# A nanobody against a Bacillaceae NlpC/P60 domain

The surface that the nanobody covered on this NlpC/P60 domain-containing protein from Bacillaceae was assembled from helices, strands and loops. It presented a tryptophan and an isoleucine among prolines, small polar side chains and accessible backbone groups.

Target sequence: MGGSTPAAFGGSGYLNYVFNNVGISIPRTISSIWNATKPVSTPQVGDIVFFNTSSGPSHAGIYLGNNQFIHSGSSTGVTISDMNVSSWTTRYIGARTAL

Starting nanobody: EVQLVESGGGLVQAGGSLGLSCSASGLTFSESTFGWYRQAPGKQREFVARILDSGTTTYADTVKGRFTISRDNAKNTVYLQMNSLKPEDTAVYYCSSLDSFGKEYWGQGTLVTVSS

Predicted complex (target, then binder):
Amino acid sequence: MGGSTPAAFGGSGYLNYVFNNVGISIPRTISSIWNATKPVSTPQVGDIVFFNTSSGPSHAGIYLGNNQFIHSGSSTGVTISDMNVSSWTTRYIGARTAL
Amino acid sequence: EVQLVESGGGLVQAGGSLGLSCSASGLTFSESTFGWYRQAPGKQREFVARILDSGTTTYADTVKGRFTISRDNAKNTVYLQMNSLKPEDTAVYYCSSLDSFGKEYWGQGTLVTVSS
């Protein structure tokens, strides 16, 4: 699945697309986005939620409220997932703000 | 240099309890996230519990209600209290940390054997 549309983005590419559209520049990798953002204890709409899917901060999405986040999955493309699903809950390592 | 040193492993009978400790040095403890993972012989390492710098805890479904992760920032120590132990809990238990820069560190592990 390739292309220039939002549905074809890889991991951090979707985050870059979204933040670029609102005039905010962020780094290119999940780990560098983690380092460039500030931690928050409770995610708010628009915060970045991070997951440890391989080693350290390795996946992320944008919090939408109600324990939902939008992200680019490798097999699903851009999708909304629920942080209460155990595969995400057990990998969750925190939320951070780019603002 | 970051060091994570686990202790408290040993042999315990099924139904018993065991407390593990992880002493951390070389990092800013209060800003770090800590976790426990385990690996049984011939199996992949699996997540057990995590405690964020905020104090928020998360547990694998297989240990919920039986295991409790906690931290003592004054002692730079993370704990795993394991109750109602089962033979299936037999594994090497590893302490892990994620520092404020997202760097991951691992201890050498401590063996827990639960006999039937």

All structures and binding effects described here were predicted by computation, not measured. Each candidate was made from the best design so far, called the parent, and compared with it. Mutations always refer to the binder, and numbering is sequential along each chain rather than by an antibody scheme.

## 1. p.Leu98Gln

Leu98, in the binder's CDR3, lay against target Trp34, Gly56, Pro57 and Ile93. Replacing it with glutamine was predicted to be damaging. The candidate had no reliable binding pose, plausibly because a polar amide was a poor match for these largely nonpolar neighbours.

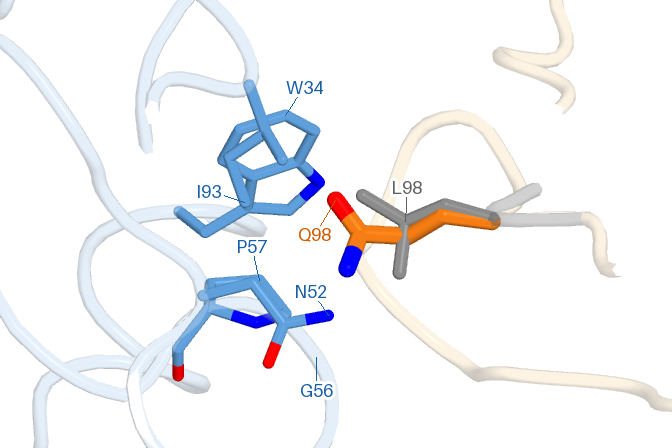
The p.Leu98Gln mutation overlaid on the parent's pose, with the old side chain gray, the new one orange, and target Trp34, Gly56, Pro57 and Ile93 blue. The close-ups each come from a single predicted structure, whose polar contacts are dashed; the text counts only contacts that most of the models share.

## 2. p.Ser100Val

Binder Ser100, also in CDR3, hydrogen-bonded through its backbone to target Trp34. Valine here was predicted to be damaging, and left the nanobody's placement uncertain. Since the original bond needed no side chain, the cost may have come indirectly, through loop shape or solvation.

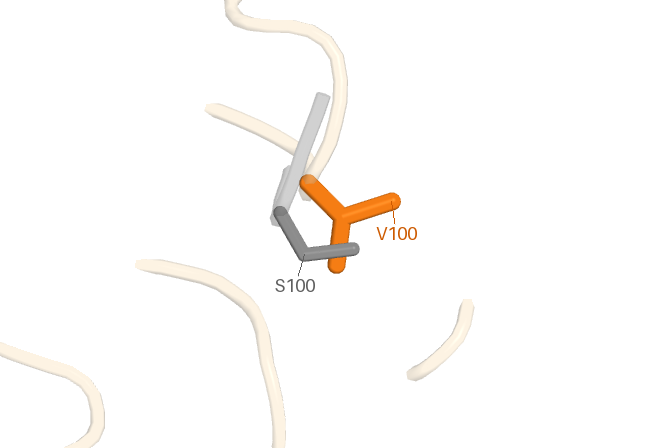
The p.Ser100Val mutation, with no target residue near enough to be drawn.

## 3. p.Asp99Asn

Asp99 of CDR3 only grazed target Trp34. Its conversion to asparagine, which removed the charge but kept the size, was predicted to be damaging. No dependable complex emerged, and the parent's contacts did not explain the loss.

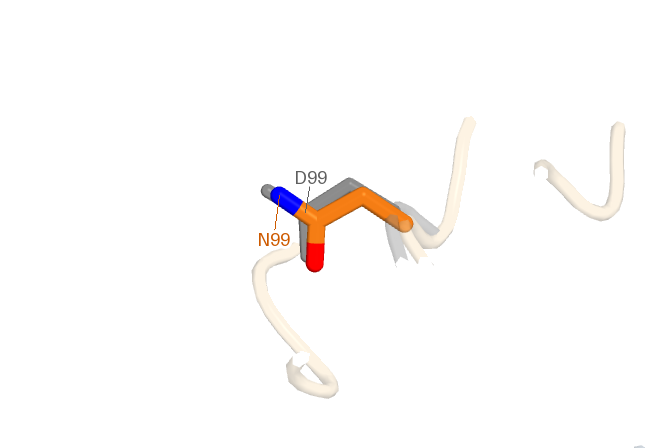
The p.Asp99Asn mutation, with no target residue within drawing distance.

## 4. p.Leu52Gly, p.Tyr59Met and p.Phe101Asp

In CDR2, Leu52 rested on target Ile93 and Tyr59 brushed target Thr90, while the backbone of CDR3's Phe101 bonded to target Asn35. The triple mutation was predicted to be severely damaging, and the pose was unresolved. Losing leucine's nonpolar cover over Ile93 was one possible cause, though no mutation was tested alone.

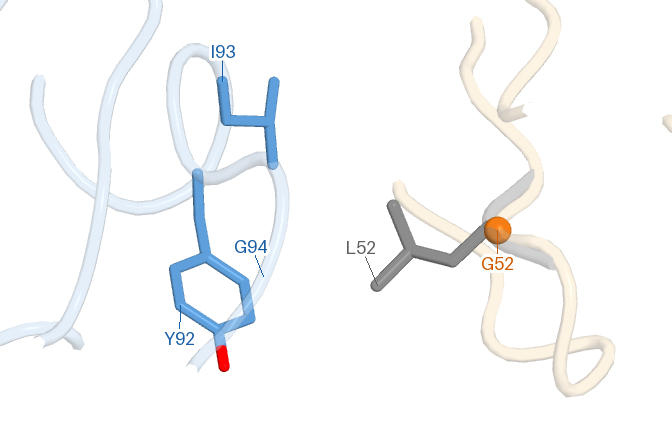
The p.Leu52Gly mutation overlaid on the parent's pose, beside target Tyr92, Ile93 and Gly94.

## 5. p.Asp53Tyr

Asp53 of CDR2 made no consistent contact with the target. Tyrosine in its place was predicted to be advantageous, and this candidate became the parent. The new residue packed against target Pro39 and Gly94 and hydrogen-bonded to the backbone of Ala95, while binder Ser54 gained contact with target Ser41. Tyrosine probably spanned a gap that aspartate could not, offering a flat ring for packing and a hydroxyl for polar partners.

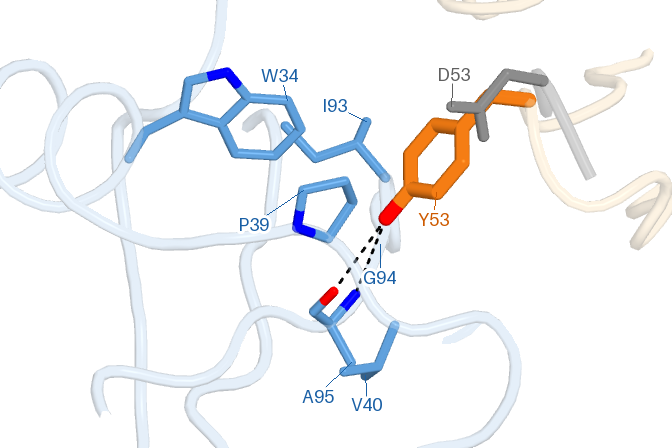
The p.Asp53Tyr mutation near target Pro39, Gly94 and Ala95.

## 6. p.Glu104Asn

Glu104 of CDR3 formed hydrogen bonds with target Asn52 and Ser55. The change to asparagine was predicted to be damaging. Only a marginal contact with Ser55 remained, suggesting that the shorter, neutral side chain lacked the reach or charge to engage this polar patch.

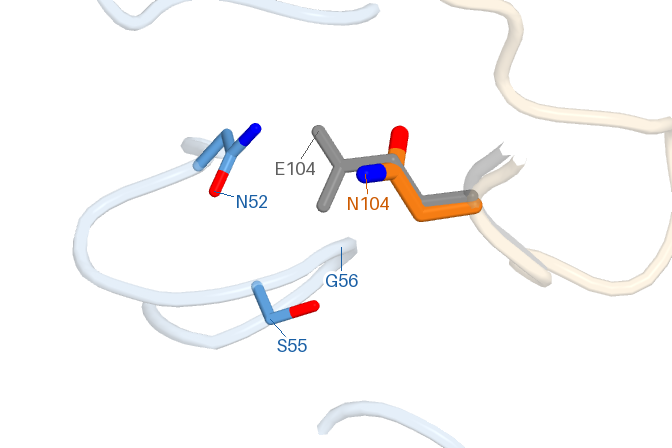
The p.Glu104Asn mutation beside target Asn52, Ser55 and Gly56.

## 7. p.Arg50Tyr, p.Asp99Tyr and p.Phe101Met

Arg50 of CDR2 bonded to the backbone of target Thr90 and lay along Ile93. In CDR3, Asp99 skimmed target Trp34, and Phe101 skimmed both Trp34 and Asn35. Together, the mutations were predicted to be severely damaging, with no credible pose. Arginine's pairing of a long aliphatic stem with a hydrogen-bonding tip may have been hard to replace, but its share of the loss was unknown.

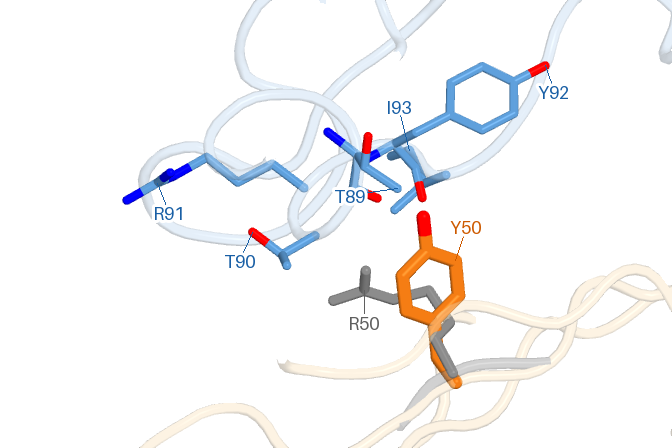
The p.Arg50Tyr mutation overlaid on the parent's pose, near target Thr90, Tyr92 and Ile93.

## 8. p.Thr33Ile, p.Tyr53Asp and p.Glu104Ser

Thr33 of CDR1 scarcely reached target Ile93. Binder Tyr53 engaged target Pro39, Gly94 and Ala95, and binder Glu104 bonded to target Asn52 and Ser55. This combination was predicted to be damaging. Ile33 packed against target Trp34 and Ile93, but Asp53 found no lasting partner, and Ser104 bonded instead to the backbone of target Gly56. The lost interactions apparently outweighed any benefit from the new ones.

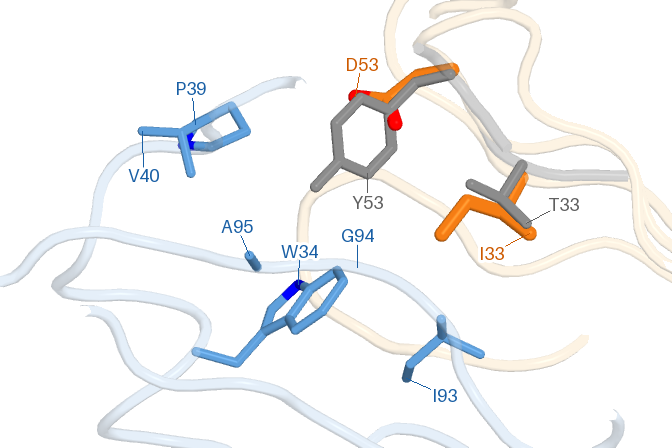
The p.Tyr53Asp and p.Thr33Ile mutations among target Trp34, Pro39, Ile93 and Ala95.

## 9. p.Gly102Asp

Gly102 of CDR3 lay in glancing contact with target Trp34, Asn35, Gly56 and Pro57. Introducing aspartate was predicted to be severely damaging. The nanobody could no longer be placed with confidence. A charged side chain may have been awkward so near the target, or the loop may have needed glycine's backbone freedom.

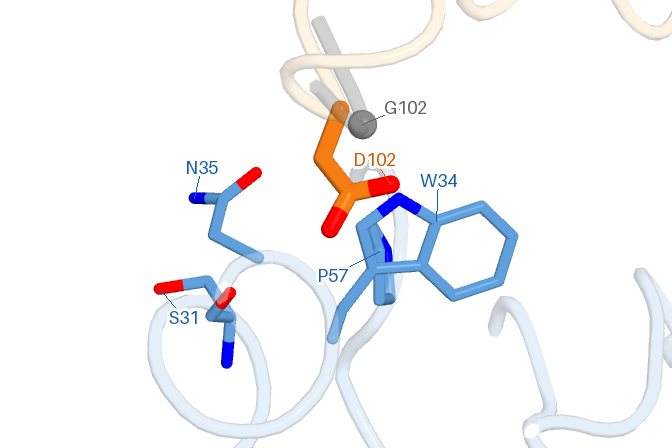
The p.Gly102Asp mutation overlaid on the parent's pose, near target Ser31, Trp34, Asn35 and Pro57.

## 10. p.Thr58Gly

Thr58 of CDR2 leaned on Thr89 in a target helix. Removing its side chain was predicted to be damaging. Glycine kept no regular contact, which suggested that even this small patch of packing had contributed.

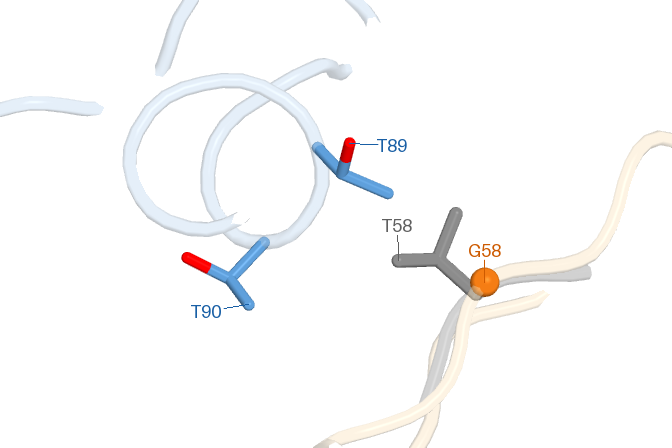
The p.Thr58Gly mutation beside target Thr89 and Thr90.

## 11. p.Ser100Leu

Binder Ser100, whose backbone bonded to target Trp34, was this time replaced by leucine. The mutation was predicted to be damaging. The bond survived, so the contacts offered no explanation. Taken with valine, the result hinted that this position preferred a small or polar side chain.

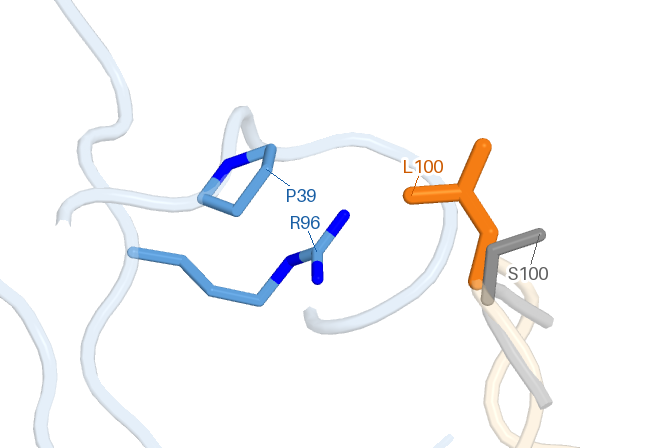
The p.Ser100Leu mutation with target Pro39 and Arg96.

## 12. p.Thr33Ile, p.Leu98Trp and p.Phe101Asn

Binder Leu98 packed against target Trp34 and Ile93. Binder Thr33 lightly touched that same isoleucine, and binder Phe101 grazed target Trp34 and Asn35. Mutating all three was predicted to be severely damaging, and no trustworthy pose was obtained. Tryptophan may have been too bulky for leucine's space, although the accompanying mutations could also have contributed.

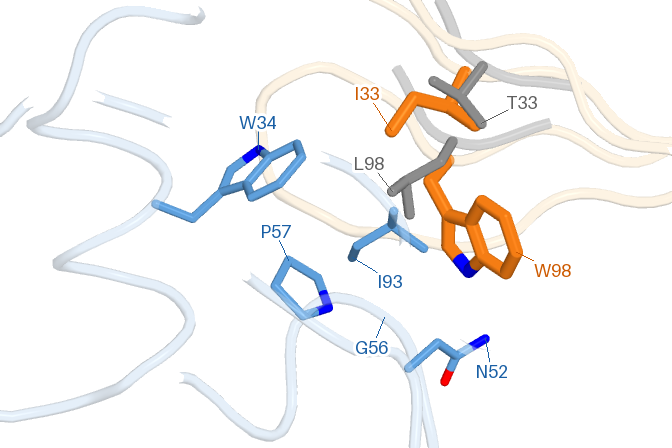
The p.Leu98Trp and p.Thr33Ile mutations near target Trp34, Pro57 and Ile93.

## 13. p.Leu98Lys

Lysine next replaced binder Leu98, which sat against target Trp34 and Ile93. The effect was predicted to be severely damaging, and the binding geometry became uncertain. As with glutamine, burial of a polar group was the likely difficulty, and a full charge is especially costly to remove from water.

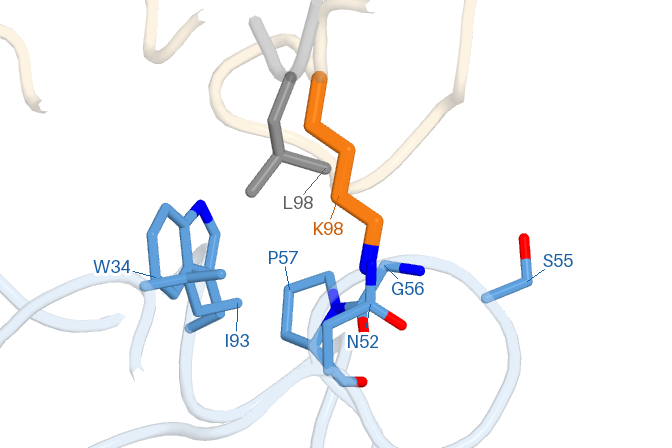
The p.Leu98Lys mutation overlaid on the parent's pose, among target Trp34, Gly56, Pro57 and Ile93.

## 14. p.Leu52Ile, p.Tyr53Gln and p.Ser54Asn

Along CDR2, Leu52 contacted target Tyr92 and Ile93, Tyr53 engaged target Pro39, Gly94 and Ala95, and Ser54 met target Ser41. Rewriting this stretch was predicted to be severely damaging. The candidate lacked a well-defined pose. Loss of the tyrosine ring was a plausible factor, but could not be separated from the flanking changes.

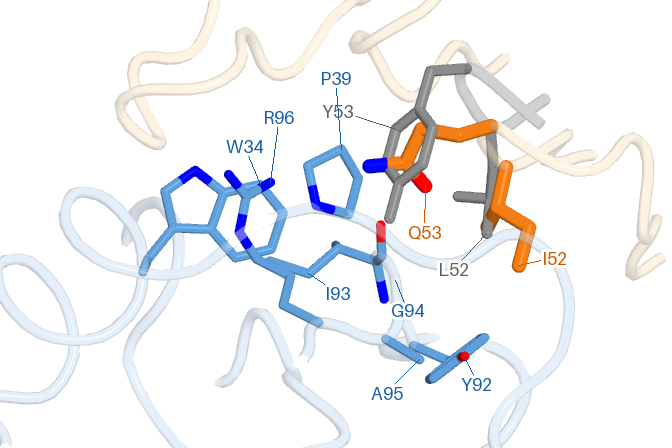
The p.Tyr53Gln and p.Leu52Ile mutations near target Pro39, Tyr92, Ile93 and Ala95.

## 15. p.Leu98Ile

Binder Leu98, in contact with target Trp34 and Ile93, was exchanged for its isomer. Isoleucine was predicted to be advantageous and was carried forward with Tyr53. It kept those contacts and reached target Gly56 and Pro57, as leucine had in the starting design. Elsewhere in the binder, Thr33 gained a hydrogen bond to the backbone of target Ile93, while Tyr53 packed against target Trp34 and the Asp99 backbone bonded to it. Moving the branch point while preserving nonpolar volume probably let the surrounding loops settle more closely.

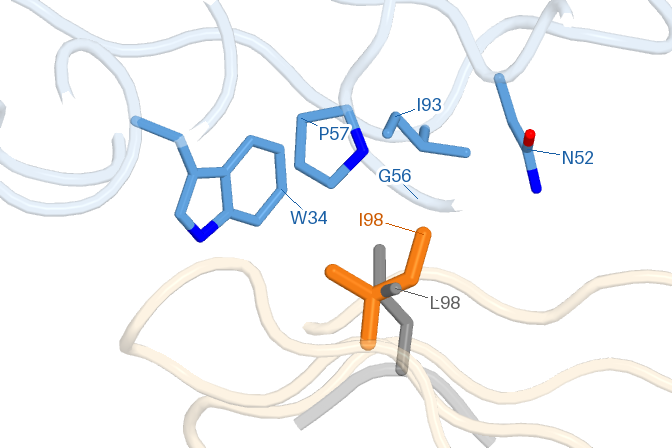
The p.Leu98Ile mutation among target Trp34, Gly56, Pro57 and Ile93.

## 16. p.Thr33Val, p.Thr58Asn and p.Phe101Thr

In the parent, Thr33 bonded to the backbone of target Ile93, Thr58 rested on target Thr89 and Thr90, and Phe101 lay against target Asn35. The set was predicted to be advantageous, and all three mutations entered the parent. Val33 traded the hydrogen bond for packing on target Trp34 and Ile93. Asn58 retained contact with Thr89 and Thr101 with Asn35, while binder Glu104 lost a bond to the backbone of target Gly56. Better nonpolar packing may have helped, but the gain belonged to the set as a whole.

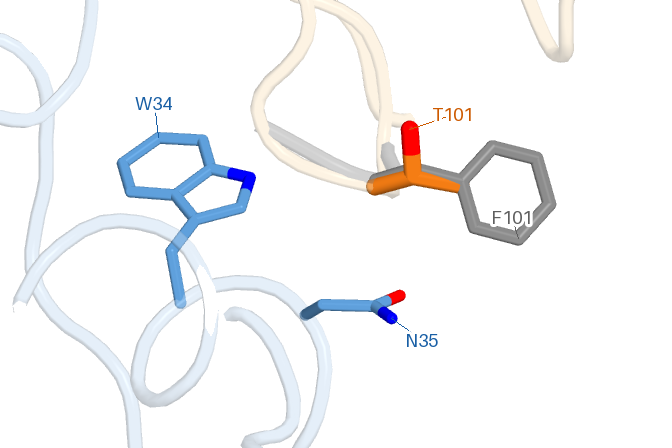
The p.Phe101Thr mutation beside target Trp34 and Asn35.

## 17. p.Glu31Gln, p.Asp99Pro and p.Gly102Asp

Glu31 of CDR1 packed against target Pro39. In CDR3, the Asp99 backbone bonded to target Trp34, and Gly102 brushed target Trp34 and Pro57. These mutations were jointly predicted to be severely damaging. Gln31 lost its hold, Pro99 kept the backbone bond, and Asp102 met target Ser31. Binder Glu104 regained its bond to target Gly56, but binder Ser100 and Thr101 lost their respective contacts with target Trp34 and Asn35. The pattern suggested a displaced CDR3, and p.Gly102Asp was a suspect given its earlier effect alone.

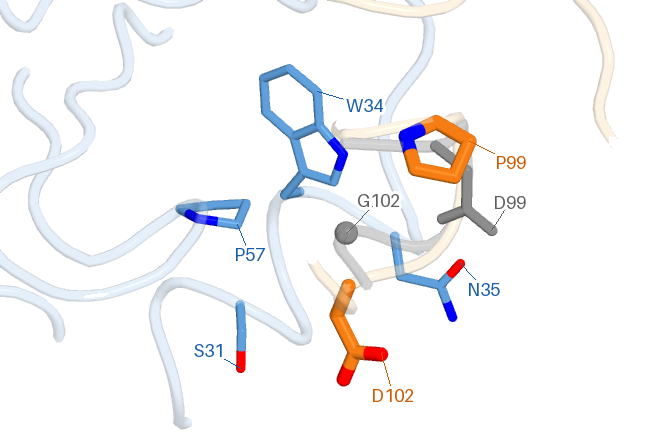
The p.Gly102Asp and p.Asp99Pro mutations near target Ser31, Trp34, Asn35 and Pro57.

## 18. p.Val33Ala

Val33 of CDR1 bridged target Trp34 and Ile93. Trimming it to alanine was predicted to be severely damaging. Ala33 kept only a faint contact with Ile93. Binder Ile98 gained packing on target Asn52, while binder Thr101 parted from target Asn35. Valine's methyl groups had probably filled a nonpolar space that alanine left open.

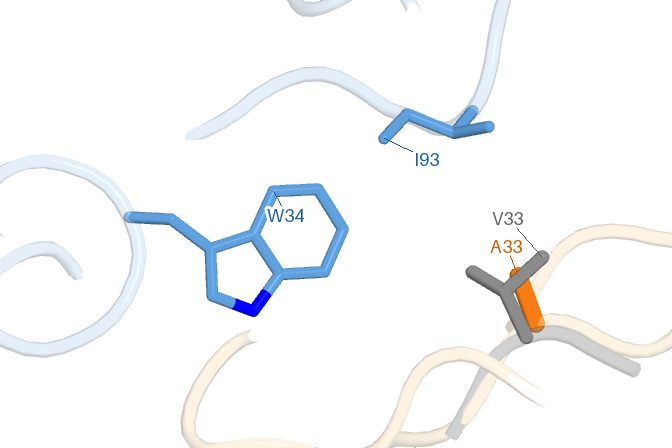
The p.Val33Ala mutation beside target Trp34 and Ile93.

## The resulting design

Candidate 16 was the best overall, and was predicted to be strongly advantageous relative to the start. It carried p.Thr33Val, p.Asp53Tyr, p.Thr58Asn, p.Leu98Ile and p.Phe101Thr, and its interface was modelled with confidence.

Final nanobody: EVQLVESGGGLVQAGGSLGLSCSASGLTFSESVFGWYRQAPGKQREFVARILYSGTTNYADTVKGRFTISRDNAKNTVYLQMNSLKPEDTAVYYCSSIDSTGKEYWGQGTLVTVSS

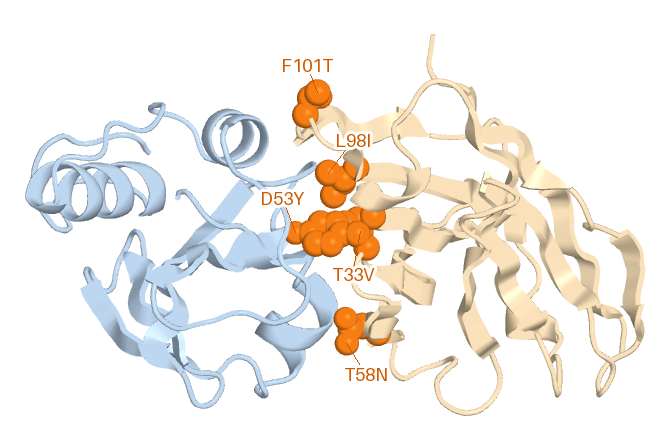
The whole final complex, with the target pale blue, the binder pale orange, and side chains that differ from the start as orange spheres.

## What this target wanted from a binder

The predictions favored close nonpolar packing around target Trp34 and Ile93. Binder position 98 did best with isoleucine, ahead of leucine, and position 33 did far better with valine than with alanine. Binder Arg50 and Leu52 also covered Ile93, with the arginine bonding to the backbone of target Thr90, although neither was mutated alone.

Around this core, the predictions favored tyrosine at binder position 53, reaching target Pro39 and the Ala95 backbone, and glutamate at 104, reaching target Ser55. Binder position 58 benefited from a side chain able to meet target Thr89, as threonine and asparagine both did. In CDR3, Asp99 and Ser100 were best retained, with their backbones bonded to target Trp34, while position 101 could contact target Asn35 without an aromatic ring.

The changes to avoid in the binder, according to the predictions, were polar or charged residues at 98, larger nonpolar residues at 100, asparagine at 99 or 104, aspartate in place of Gly102, and truncation at 33 or 58.